The target is an HTH LytTR-type domain-containing protein from Siphonobacter.

Target sequence: MYSNPALGAASQKWAVPDGTIPVFDRRIQYVPVDEIIMIEGDGNYTNFSCTNGRRIMVSKTLRDYEKLLGENSPFFRIHKSYLINRRFVQRYDVRGEDCVWLKTGHILSIARRRKHEFDQFMRQHARRN

Starting minibinder sequence: QKETEKEKKEALELFAETYDETIENGYSEEHAAYIAVVFLYMFGYHETANKLEKLAEEIFASQ

Every structure and change in binding described here is a computed prediction, not a measurement.

Q: The first step makes the binder mutations L14D and F39L. The starting design cannot be placed reliably on the target, so its contacts are unknown. Is the variant a weaker or stronger partner?

A: Weaker, by prediction. Its placement is also uncertain, so contacts cannot explain the result. The starting design remains the baseline, the best design so far, on which each step builds.

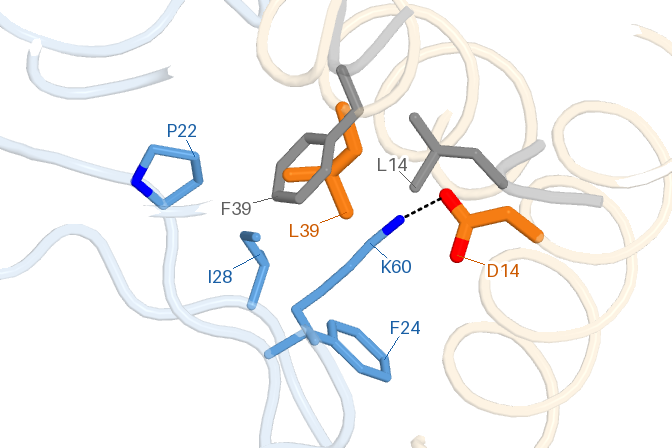
L14D and F39L near target P22, F24, I28 and K60, with old side chains in gray, new ones in orange and target residues in blue. The close-ups each come from a single predicted structure, whose polar contacts are dashed; the text counts only contacts that most of the models share.

Q: Y27I changes a binder loop and Y34W changes helix 2, with neither tyrosine's contacts known. Does the pair raise, lower or preserve binding?

A: It lowers predicted binding. No dependable arrangement emerges to suggest why, and both mutations are dropped.

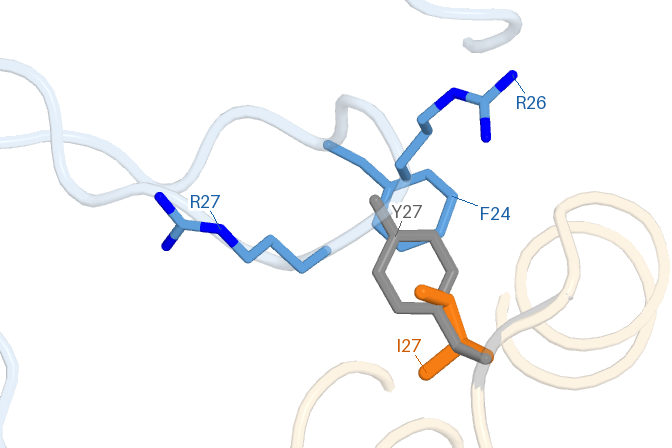
Y27I near target F24, R26 and R27, with the old binder laid onto the new pose.

Q: E21Y, in helix 1, comes with Y27L, again with no known contacts to start from. Where does this variant land relative to the baseline?

A: Below it, as computed. The binder still has no clear position on the target, leaving the cause open.

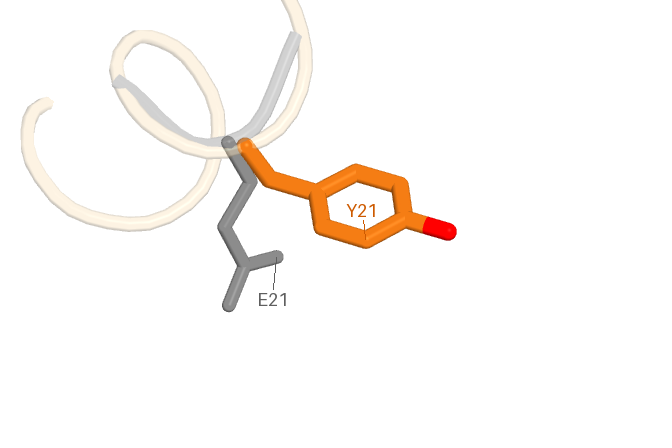
E21Y, with the old binder laid onto the new pose and no target residue close enough to draw.

Q: F43I replaces an aromatic ring in helix 2, its contacts unknown, with a branched aliphatic side chain. Is that better, worse or a tie?

A: Better, in the prediction, and F43I enters the baseline. The binder now has a defined position, with I43 against target K67 and L68. Isoleucine probably fits the leucine and the hydrocarbon stretch of the lysine more comfortably than a broad ring does.

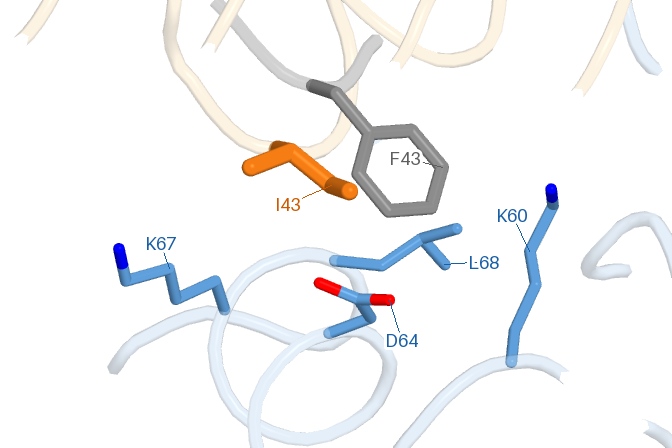
F43I with target K60, D64, K67 and L68.

Q: Binder M42, in helix 2, rests against target V16, I21, P22 and L68. Is the M42F variant a weaker or stronger partner?

A: Far weaker, the prediction says, and its placement becomes unreliable. Both side chains are hydrophobic, so shape is the likelier problem: methionine can bend into spaces that exclude a rigid ring. M42 stays.

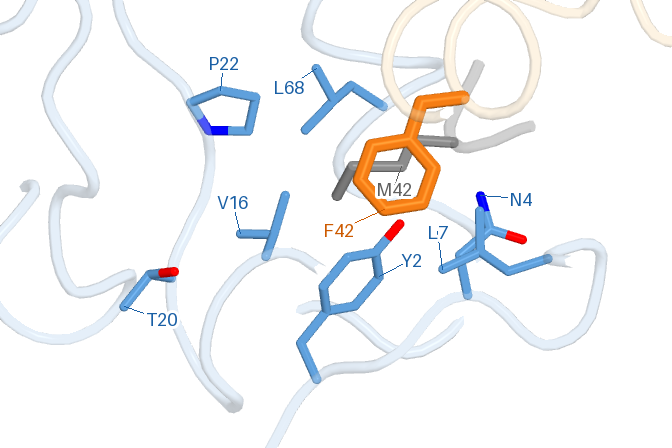
M42F among target residues including L7, V16, P22 and L68.

Q: In binder helix 2, Y34 lies against target S11 and W14, while V37 grazes target L7. Do Y34G and V37L together raise, lower or preserve binding?

A: They raise predicted binding greatly, and both are kept. G34 only brushes target A10, S11 and W14, and L37 meets S11. Binder Y45 gains a hydrogen bond to target K67, binder E53 shifts its hydrogen bond from the backbone of target G8 to that of A10, and binder E57 loses one to S11. Removing the ring may let the helix settle differently, but neither mutation can be credited alone.

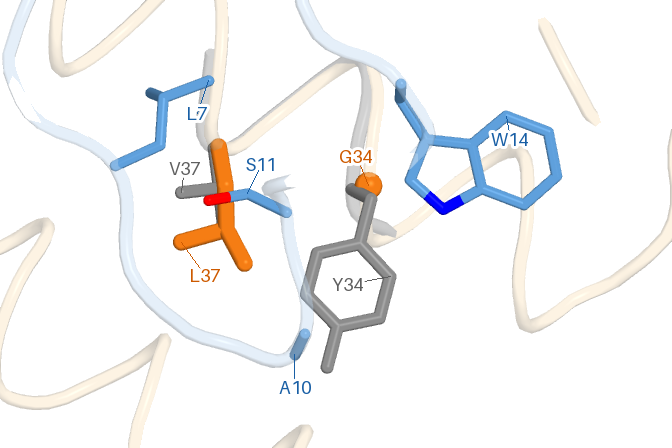
Y34G and V37L with target L7, A10, S11 and W14.

Q: Binder H31, in helix 2, contacts target W14 and I28, and binder G34 skims A10, S11 and W14. Where does a variant with H31Y and G34Y land?

A: Far below the baseline, as modelled. Y34 contacts target W14 and hydrogen bonds to its backbone, but Y31 hardly reaches I28. Binder Y27 also loses its hold on target R27 and I28, including a backbone hydrogen bond. The two tyrosines may push that loop away, outweighing gains elsewhere.

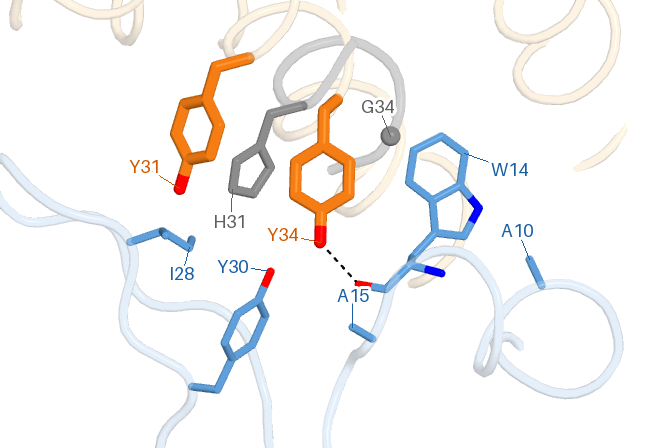
H31Y and G34Y with target A10, W14, A15, I28 and Y30.

Q: Binder L14, in helix 1, lightly touches target K60. Is L14D alone better, worse or a tie?

A: Much worse, by prediction, with no trustworthy placement. A nearby lysine does not guarantee a salt bridge: aspartate may be too short to reach its charge, and it also favors helices less than leucine does.

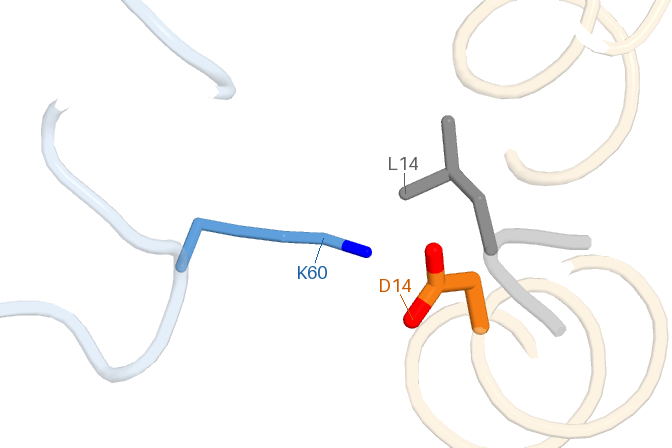
L14D beside target K60.

Q: Binder T22, in helix 1, meets target F24, while F39 in helix 2 sits against target P22, K60 and L68. Do T22A and F39T make a weaker or stronger partner?

A: A far weaker one is predicted, and its contacts cannot be assigned. Both mutations shrink side chains at the interface, probably removing hydrophobic packing, though their effects cannot be separated.

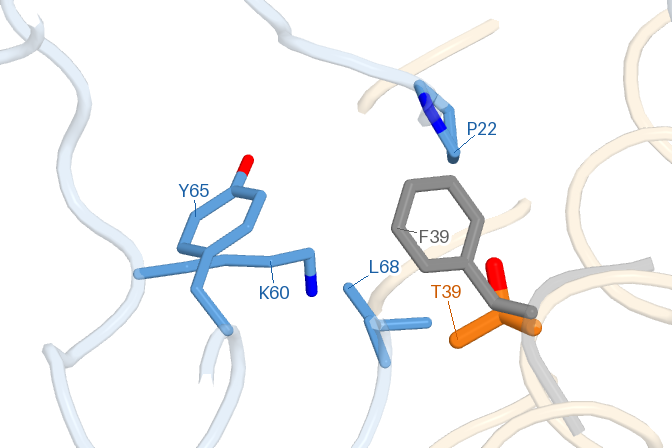
F39T with target P22, K60, Y65 and L68.

Q: Binder G34 makes glancing contact with target A10, S11 and W14, as binder A56 in helix 3 does with A10. Do G34W and A56W raise, lower or preserve binding?

A: They sharply lower computed binding, and the complex becomes uncertain. Light contact need not mean spare room, and either tryptophan could crowd the target around A10.

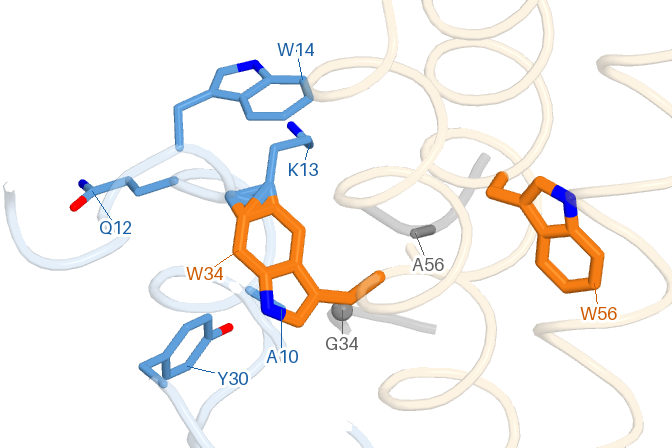
G34W and A56W with target A10, Q12, K13, W14 and Y30.

Q: F39Y adds a hydroxyl to the binder ring that lies against target P22, K60 and L68. Where does it land relative to the baseline?

A: Far below it in the prediction, without a reliable position on the target. A plausible reason is that burying a hydroxyl strips away its water without supplying a new hydrogen bond partner. F39 stays.

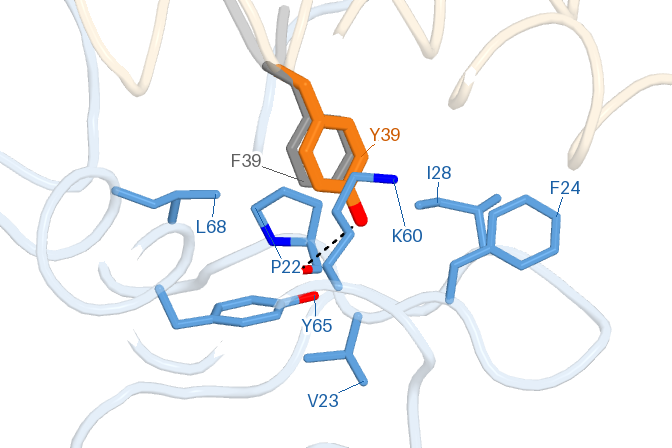
F39Y among target residues including P22, F24, K60 and L68.

Q: Binder I43 touches target K67 and L68, and I43V shortens it by one carbon. Better, worse or a tie?

A: Far worse, as computed. V43 touches the same residues, and binder E10 and E21 even gain salt bridges to target K67 and K60, respectively. The contacts do not explain the loss, although valine may fill the space less snugly.

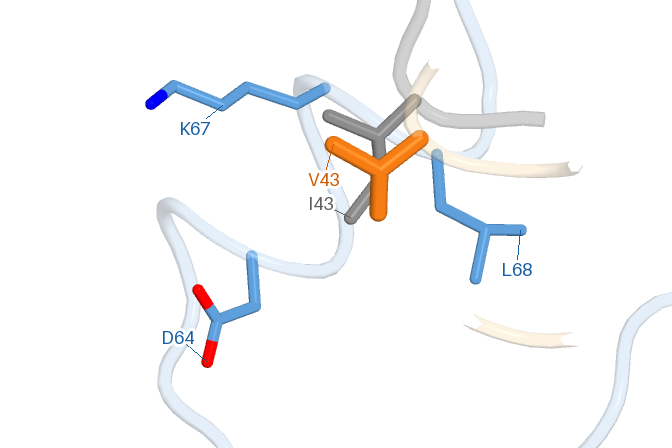
I43V with target D64, K67 and L68.

Q: Binder T18, in helix 1, both leans on target K60 and hydrogen bonds to it. Is the T18S variant a weaker or stronger partner?

A: Much weaker, it appears from the prediction, with no settled placement. Serine keeps the hydroxyl but lacks the methyl group, which may provide packing and orient the hydrogen bond.

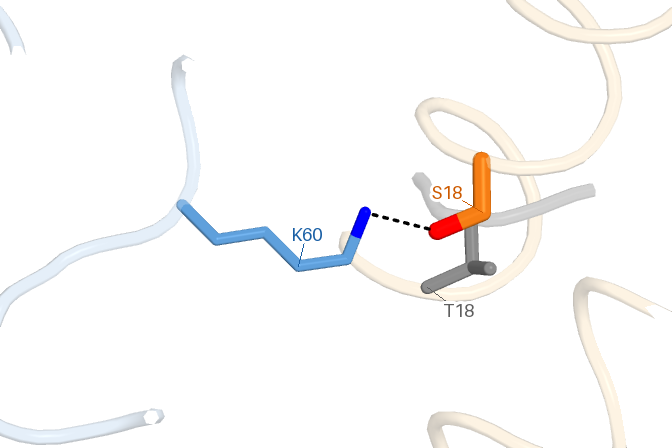
T18S beside target K60.

Q: G34M puts a long, flexible side chain where the binder's glycine just brushes target A10, S11 and W14. Does it raise, lower or preserve binding?

A: It raises predicted binding and joins the baseline. M34 lies against target W14. Binder I35, L37 and V38 gain contacts with target F24, W14 and V16, respectively, while some others go, including the salt bridge from binder E30 to target K13. Methionine may cover the tryptophan without the crowding suspected for aromatic residues here.

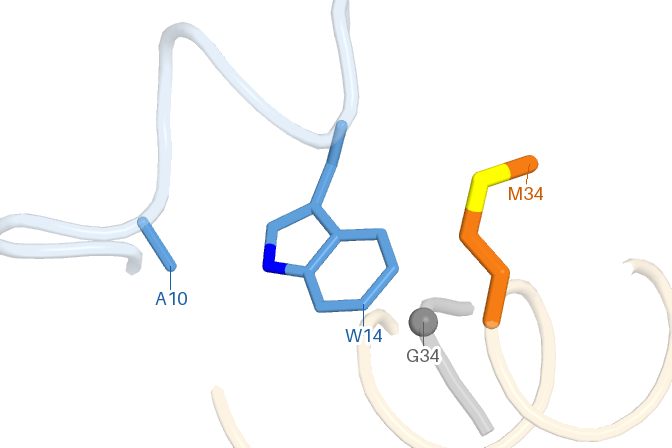
G34M with target A10 and W14.

Q: Binder V38, in helix 2, contacts target W14, V16 and P22. Where does V38L land relative to the baseline?

A: Above it, as modelled, so it is kept. L38 retains those partners and reaches target L7 and Y30, while binder F39 picks up target F24. Some packing by binder L37, M42 and E53 is lost, but the longer side chain probably fills this hydrophobic hollow more completely.

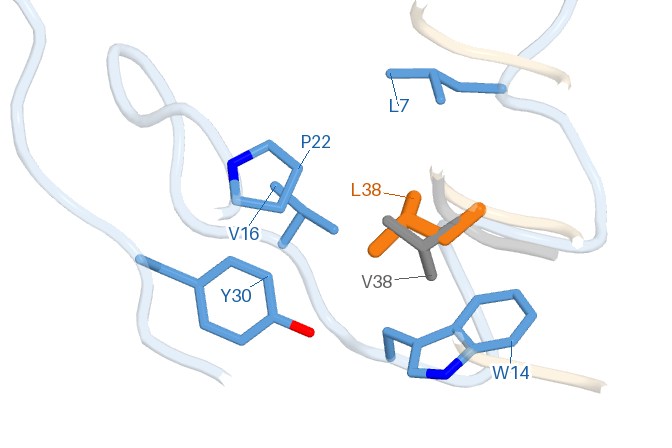
V38L with target L7, W14, V16, P22 and Y30.

Q: Binder I43 now rests against target D64, K67 and L68. Is I43K better, worse or a tie?

A: Far worse, by prediction, and the binder can no longer be placed with confidence. Lysine could in principle pair with target D64, but a partly buried positive charge beside K67 and L68 likely costs more than it returns.

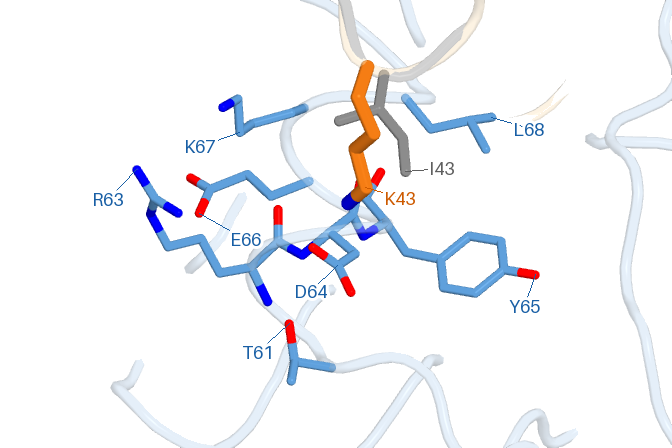
I43K near target residues including D64, K67 and L68, with the variant laid onto the earlier design's pose.

Q: I43Y puts an aromatic ring in place of the isoleucine touching target D64, K67 and L68. Is this variant a weaker or stronger partner?

A: Far weaker, as computed, with its contacts unresolved. As with the original phenylalanine, the ring may simply not fit. I43 stays.

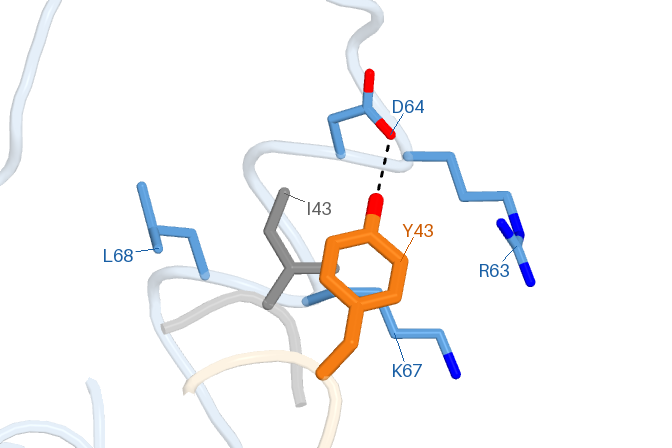
I43Y with target R63, D64, K67 and L68.

The best design carries Y34M, V37L, V38L and F43I, and is predicted to bind far better than the start, with a confidently modelled interface.

Final sequence: QKETEKEKKEALELFAETYDETIENGYSEEHAAMIALLFLYMIGYHETANKLEKLAEEIFASQ

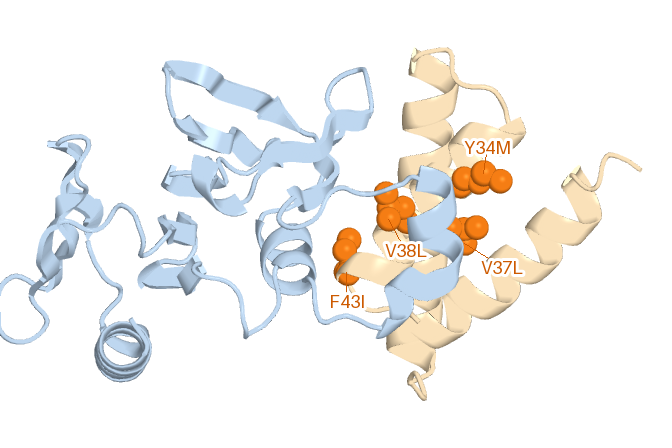
The final complex, with the target in pale blue, the binder in pale orange and side chains that differ from the start as orange spheres.

The predictions favor a closely fitted hydrophobic face on binder helix 2. That means flexible methionine at 34 against target W14, leucine at 38 among L7, W14, V16, P22 and Y30, and phenylalanine at 39 against P22, F24, I28, K60 and L68. Methionine at binder position 42 and isoleucine at 43 complete the packing around target L68.

Beside this face, the favored binder keeps L14 and T18 against target K60, with threonine supplying a hydrogen bond. Binder T22 and I35 help cover target F24, and binder Y27 hydrogen bonds to the backbone of target I28.

The predictions disfavor aromatic rings at binder positions 42 and 43, charge from aspartate at 14 or lysine at 43, a hydroxyl at 39, and even a one-carbon trim at 18 or 43. Large rings at 34 also look unfavorable, though they are only compared alongside other mutations.